How can a protein grip a surface where greasy and charged groups lie side by side? This site on a NOP52 variant, a nucleolar protein from Hypocreales fungi, mixes aromatic rings and a methionine with arginines and aspartates. A binder has to bury the nonpolar groups without stranding the charges, which give up water at a cost. The binder here is a nanobody, numbered sequentially along its chain rather than by an antibody scheme, and the target is numbered likewise.

Target: MAATALPFIRNLASSNSKLRTQSISTLESYLSTRQTLPRDEAQKLWTGLFYALWMSDRARAQQHLADRIASLAPPDAGLESWYASFWEVISRQWSSIDALRLDKFLLLVRRLLAAQVRWAVRSGEFGLVAGVLKC

Starting nanobody: QVQLQESGGGLVQAGGSLRLSCAASGRTSGTNTMAWFRQTPGKEREFVAAIAWSGGSTLYADSVKGRLTISRGNAKNTVSLQMNVLKPDDTAVYYCAAAAPTDDDYIFYWGQGTQVTVSS

Predicted starting complex, target first:
């Protein structure tokens, strides 16, 4: 399982857009089957995705990559771990985001928050977003 | 279009230090970020550290924070990786990389790599 994150990180840093697209599709497929997602695994995945997004700094490429990343999700049973890990990684690495990169990370944050809110609404459990507001 | 040459690798005992350097040449004006990656046999290349030319922001992998430091070198278009308190797990080929953004994507240029071996 950890090996999946390593090819993903390398291919996201690739100059070949086909390899980047393939890596995200592979991760999407992997996540779609994960009824359980350990917190440490989710943190490794978000760490790799953070690095990949940070390395991309053109507005159009940034928005496209951020949108692809924002659409990634496991089934609902794994979402608590997925969202919690996102906030941990983004908070830990926030100081690394300079002005050139801010817009793409703000896009990612807005989309992840919206997804988390939609999840809380459909599940009826608004406590699922409370930790985010403390960040 | 961009050529990268790493130097400074070698053999060092655990707890020791090394300083890697990377010089970029060619059409470097389009690059905005320099990075270090490393690779051990049988594994994929892993991110180590990056530095943005504009503003000098840095990003580190969690496994190296506090021990490795990326910085601009003294010479034009160079970056350095100061590696302290080295562990056997740091043994790898270290690659310098430069990112050049395009309208829809980015291009990564890679160096040939320099071997770092940490013995116990």
């Amino acid at each position: 399982m950890a090996a999946t994150a390593l090819p993903f990180i390398r291919n996201l840093a690739s100059s070949n857009s086909k390899l980047r697209t393939q890596s995200i599709s592979t991760l999407e497929s992997y996540l779609s089957t994960r009824q359980t997602l350990p917190r440490d695994e989710a943190q490794k995945l978000w760490t790799g995705l953070f690095y990949a997004l940070w390395m991309s700094d053109r507005a159009r490429a940034q928005q496209h990559l951020a949108d692809r990343i924002a659409s990634l999700a496991p089934p609902d049973a794994g979402l608590e771990s997925w969202y919690a890990s996102f906030w941990e990684v983004i908070s830990r690495q926030w100081s690394s985001i300079d002005a050139l990169r801010l817009d793409k990370f703000l896009l990612l944050v807005r989309r992840l928050l919206a997804a988390q809110v939609r999840w809380a609404v459909r599940s009826g459990e608004f406590g699922l977003v409370a930790g985010v507001l403390k960040c | 279009q961009v050529q990268l040459q790493e130097s400074g690798g070698g053999l060092v005992q655990a707890g020791g230090s090394l300083r890697l350097s990377c010089a970029a040449s060619g059409r470097t004006s389009g690059t905005n970020t320099m990075a270090w990656f490393r690779q051990t046999p049988g594994k994929e290349r892993e991110f180590v550290a990056a530095i943005a030319w504009s503003g000098g922001s840095t990003l580190y992998a969690d496994s190296v924070k506090g021990r490795l430091t990326i910085s601009r070198g003294n010479a034009k278009n160079t970056v350095s990786l100061q590696m302290n308190v080295l562990k056997p797990d740091d043994t790898a080929v270290y690659y310098c990389a430069a990112a050049a953004p395009t309208d829809d994507d980015y291009i990564f240029y890679w160096g040939q790599g320099t071997q770092v071996t940490v013995s116990s």

All structures and binding effects described here are computed predictions, not experimental results. Each candidate is built on and compared with the baseline, the best design so far.

## Candidate 1

Q: What does Y106E+F108Y, in the binder's CDR3 loop, do to the starting design?

A: It ranks better and becomes the baseline. Binder Y106 lay against target A13 and S56 and hydrogen-bonded to the backbone of L12. In a shifted pose, E106 hydrogen-bonds to target S56 and the backbone of D57, and uses its own backbone to bond to R20. Binder Y108 keeps the phenylalanine's contacts with target A13 and M55, and binder N32 now meets target D57. Glutamate may suit this polar patch despite the like charge of D57, but neither mutation is tested alone.

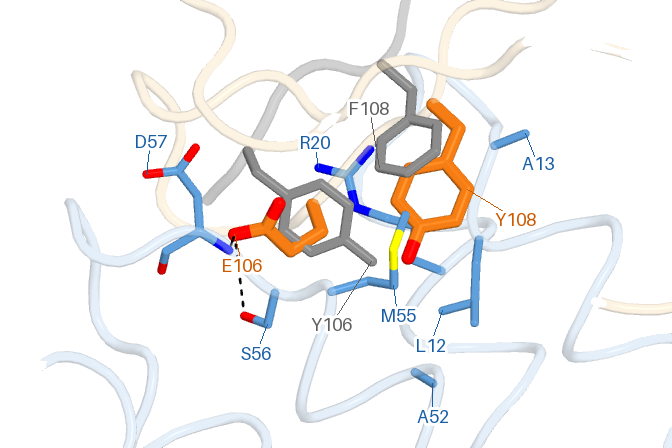
Y106E+F108Y is shown near target A13, R20, M55, S56 and D57, with old side chains gray, new ones orange and target residues blue. Each close-up shows one of several predicted models, with close polar atoms joined by dashes; the description keeps to bonds found in a majority of the models.

## Candidate 2

Q: How does A52I, in CDR2, fare?

A: It ranks worse. Binder A52 only grazes target W54 and R101, whereas isoleucine presses against them. However, binder T33 loses its hydrogen bond to target R101, and binder N32 and Y108 part from target D57 and A13. A new backbone bond from binder T102 to target R58 apparently does not compensate. The extra bulk may unsettle neighboring contacts.

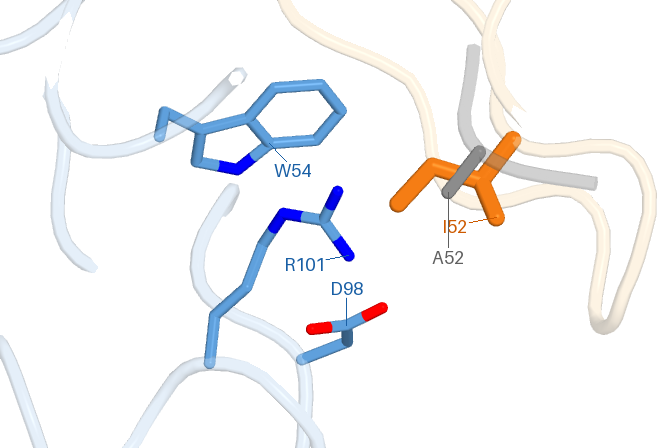
A52I is shown with target W54, D98 and R101.

## Candidate 3

Q: What follows from T31I, in CDR1?

A: Predicted affinity decreases. Neither side chain makes lasting contact with the target. Elsewhere, binder S57 trades its hydrogen bond to target D98 for one to the backbone of S96. These contacts do not clearly explain the decline.

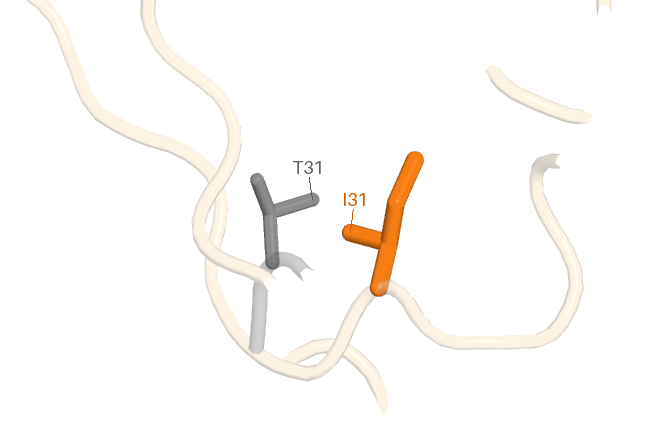
T31I is shown with no target residue close enough to draw.

## Candidate 4

Q: How does A52V, in CDR2, compare with the baseline?

A: It is predicted to be deleterious. Valine rests on target W54, which alanine scarcely reaches, and the backbones of binder T102 and D103 gain hydrogen bonds to target R58. As with isoleucine, binder N32 loses target D57. Even a modest branched side chain seems to disturb the fit here.

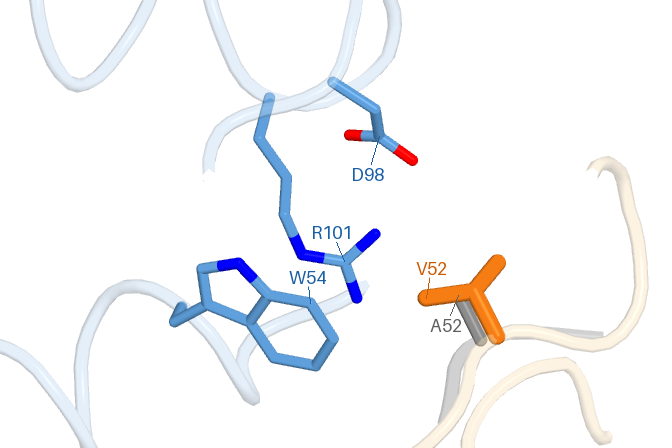
A52V is shown with target W54, D98 and R101.

## Candidate 5

Q: What is the effect of S57R in CDR2 together with D103Q in CDR3?

A: S57R+D103Q ranks worse. Binder S57 hydrogen-bonds to target D98. Arginine lies along target S96 and D98 and bonds to the backbone of S95, but forms no salt bridge with the aspartate. Binder D103 had a backbone hydrogen bond to target R60, while Q103 merely brushes R58. Removing an acid near these arginines could be costly, though either mutation may be responsible.

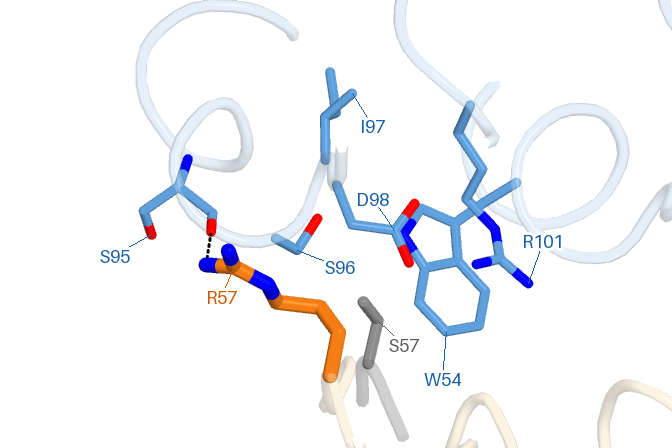
S57R is shown with target S95, S96, D98 and R101.

## Candidate 6

Q: What happens with A99F, in CDR3?

A: Predicted affinity falls. Binder A99 is only just within reach of target M55 and D57, and phenylalanine contacts them fully. An aromatic ring suits methionine, but it may shield the aspartate from water without offering a hydrogen bond in return.

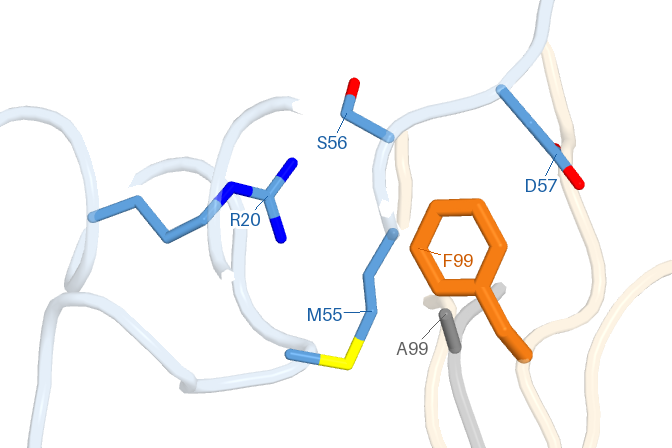
A99F is shown with target R20, M55, S56 and D57.

## Candidate 7

Q: Where does S54L, in CDR2, leave the design?

A: It is predicted to be neutral, so the baseline stays. Binder S54 skims target D98, while leucine sits against target I90, S91 and W94 in a different pose. That largely nonpolar patch suits leucine chemically, but the new arrangement ranks about the same.

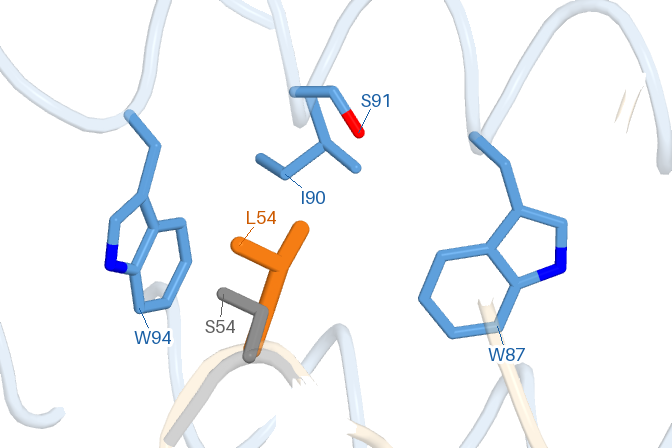
S54L is shown with target W87, I90, S91 and W94, with the old binder laid onto the new pose.

## Candidate 8

Q: How does N32S, in CDR1, rank?

A: About level with the baseline, and it is not kept. Serine preserves asparagine's contact with target D57 and adds a hydrogen bond to it, while binder T33 gains contact with target W54. Either small polar residue seems acceptable, and an added bond need not improve the ranking.

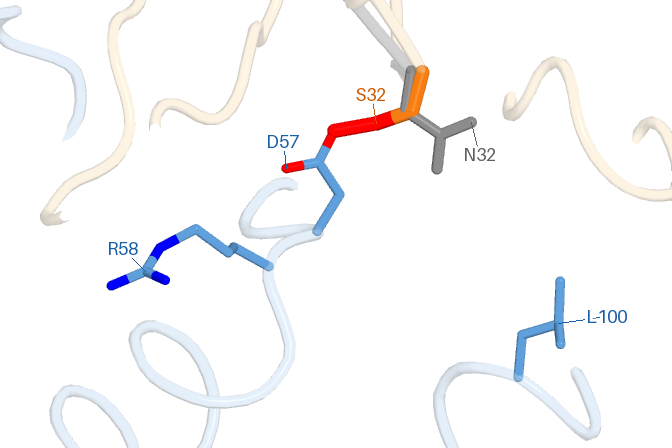
N32S is shown with target D57, R58 and L100.

## Candidate 9

Q: What comes of D103I+E106D, both in CDR3?

A: The pair ranks worse. In the baseline, binder D103 bonds to target R60 through its backbone, and binder E106 engages target R20, S56 and D57. The candidate has no reliably placed complex, so its contacts cannot be read. The shorter acid may fall short of its partners, or isoleucine may suit the charged surroundings poorly.

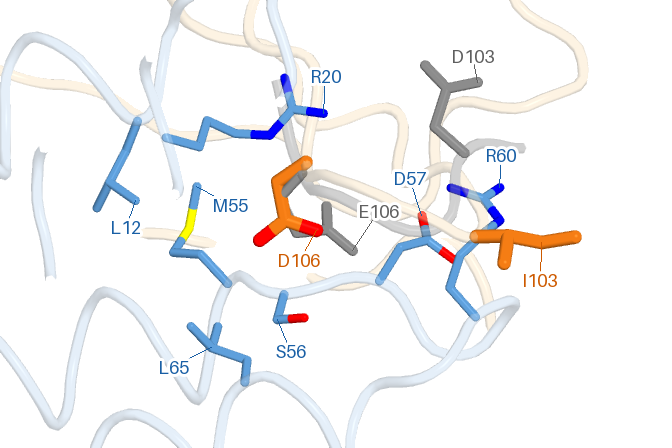
D103I+E106D is shown laid onto the earlier design's pose, with target R20, S56, D57 and R60.

## Candidate 10

Q: What does T33N+M34L, in CDR1, change?

A: Predicted affinity increases, and both mutations enter the baseline. Binder T33 touched target M55 and hydrogen-bonded to R101. After a shift in pose, N33 still touches M55 but bonds to its backbone instead of R101. Binder position 34 has no persistent target contact as methionine or leucine. The amide may help directly or leucine may adjust the loop from within, and this pairing cannot separate the two.

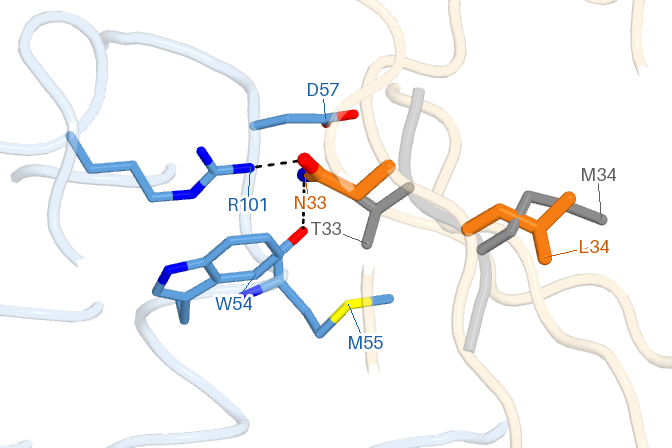
T33N+M34L is shown with target W54, M55, D57 and R101.

## Candidate 11

Q: What is the outcome of A35Y, at the end of CDR1?

A: It is predicted to be beneficial and is carried forward. Binder A35 reaches only target M55, while tyrosine covers W54 as well, plausibly burying more nonpolar surface. The pose shifts: binder N32 hydrogen-bonds to target D57 and touches L100, and binder F37 meets target S15. The gain comes even though binder N33 leaves target M55 and binder S57 loses its bond to target D98.

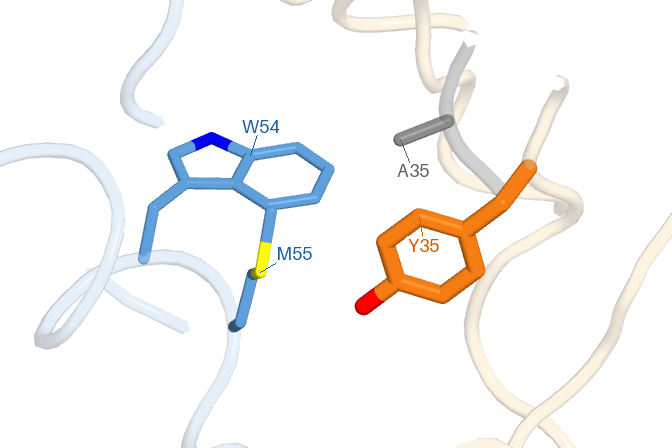
A35Y is shown with target W54 and M55.

## Candidate 12

Q: On this baseline, how does G30S in CDR1 fare when joined by A52I in CDR2?

A: G30S+A52I ranks worse. Binder G30 has a faint contact with target R58, and serine has no steady one. Binder I52 turns alanine's marginal contacts with target W54, D98 and R101 into close ones, and binder L59 gains target S96. Yet binder N32 loses its hold on target D57 and L100. Every enlargement tried at position 52 separates N32 from D57, which points to isoleucine, although G30S may contribute.

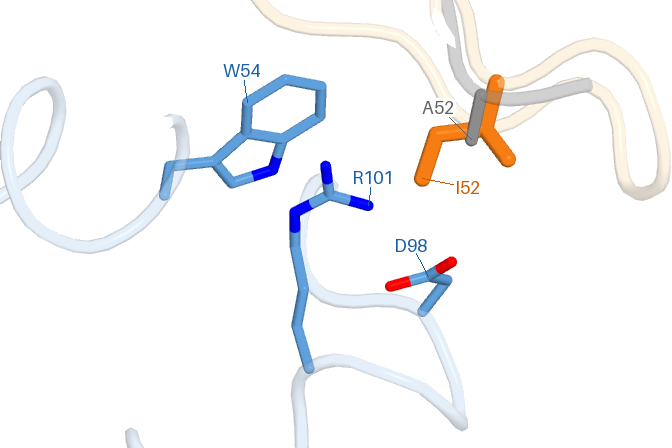
A52I is shown with target W54, D98 and R101.

## Candidate 13

Q: What does L59N, in CDR2, do?

A: Predicted affinity drops sharply. Binder L59 nestles among target F50, Y51 and W54, and with asparagine no dependable pose emerges. The side chains are similar in size, so the likely cause is swapping hydrocarbon for a polar amide within an aromatic cluster.

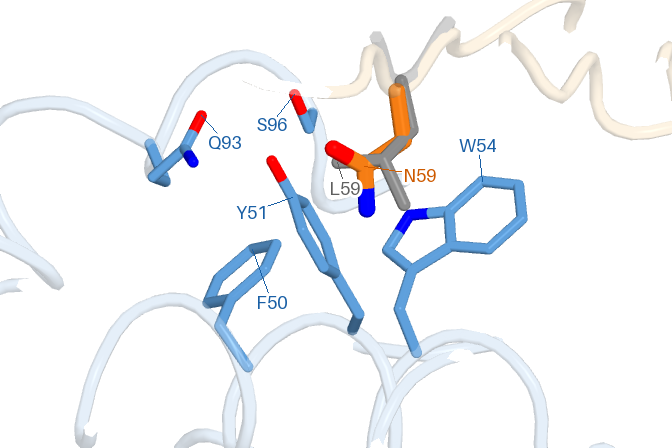
L59N is shown with target F50, Y51, W54, Q93 and S96.

## Candidate 14

Q: What is the result of N33S, in CDR1?

A: It ranks better and becomes the baseline. Binder N33 by now lies against target W54 and hydrogen-bonds to D57 and R101. Serine keeps W54 and R101 but gives up D57. Binder A52, L59 and P101 gain contact with target D98, S96 and D57, respectively. Binder F47 leaves target M55, and backbone bonds from binder T102 and D104 to target R58 and S17 disappear. In this setting, the smaller residue may let its neighbors settle closer.

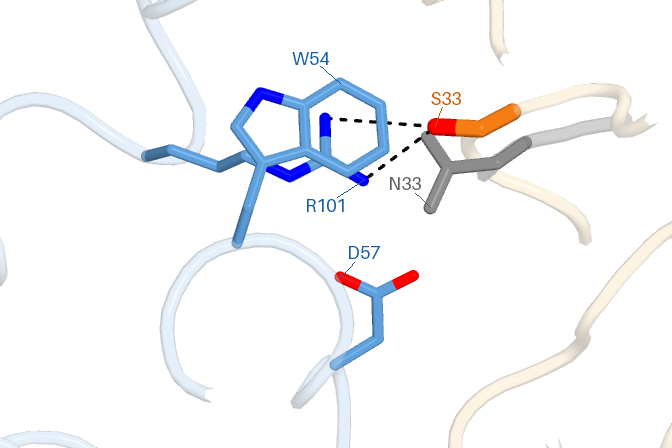
N33S is shown with target W54, D57 and R101.

## Candidate 15

Q: How does A52G in CDR2 perform alongside E106L in CDR3?

A: A52G+E106L ranks far worse. In the baseline, binder A52 contacts target D98, while binder E106 forms a salt bridge with target R20 and a hydrogen bond to the backbone of D57. The candidate's placement is too uncertain to interpret. Leucine cannot make those polar interactions and glycine may loosen CDR2, but their shares of the loss are unknown.

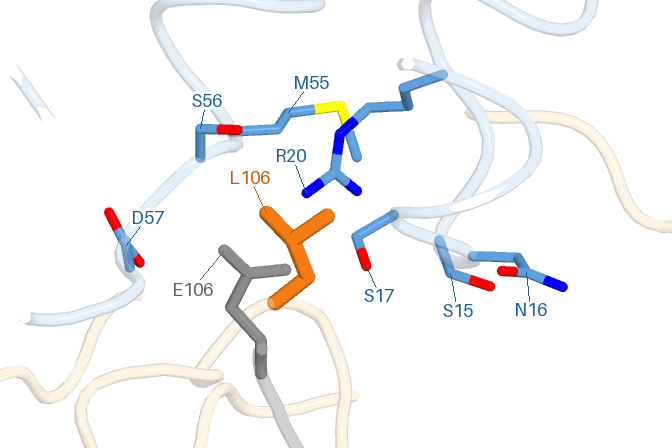
E106L is shown laid onto the earlier design's pose, with target S17, R20, S56 and D57.

## What the predictions favor

The best design is candidate 14, which carries T33S+M34L+A35Y+Y106E+F108Y. It ranks far better than the start, and its interface is predicted with confidence.

Final nanobody: QVQLQESGGGLVQAGGSLRLSCAASGRTSGTNSLYWFRQTPGKEREFVAAIAWSGGSTLYADSVKGRLTISRGNAKNTVSLQMNVLKPDDTAVYYCAAAAPTDDDEIYYWGQGTQVTVSS

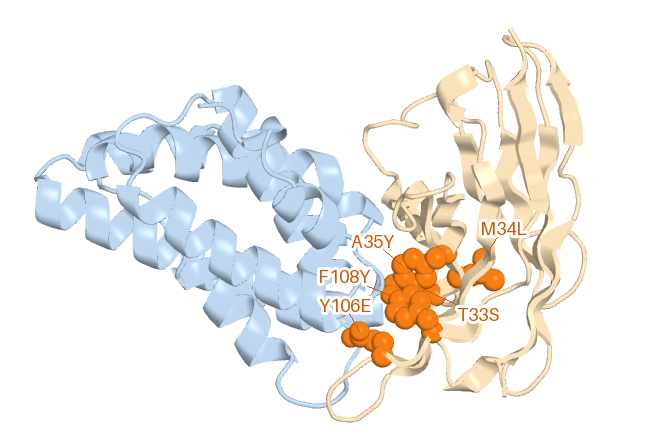
The final complex is shown with the target pale blue, the binder pale orange and side chains that differ from the start as orange spheres.

The predictions favor nonpolar cover for target F50, Y51, W54 and M55. Leucine at binder position 59 and tyrosine at 35 have the most direct support, with binder F37, F47 and A50 completing the patch.

Around this core, they favor polar partners. Serine at binder position 33 hydrogen-bonds to target R101, and asparagine or serine at 32 sits by target D57. Binder D103 and E106 form salt bridges with target R60 and R20, although these acids are only ever mutated alongside another position.

The predictions argue against a polar amide at binder position 59, branched bulk at 52, phenylalanine at 99 and isoleucine at 31. Added bulk is favored where it covers target W54 and M55 from binder position 35, but not where it crowds in beside target D57 or R101.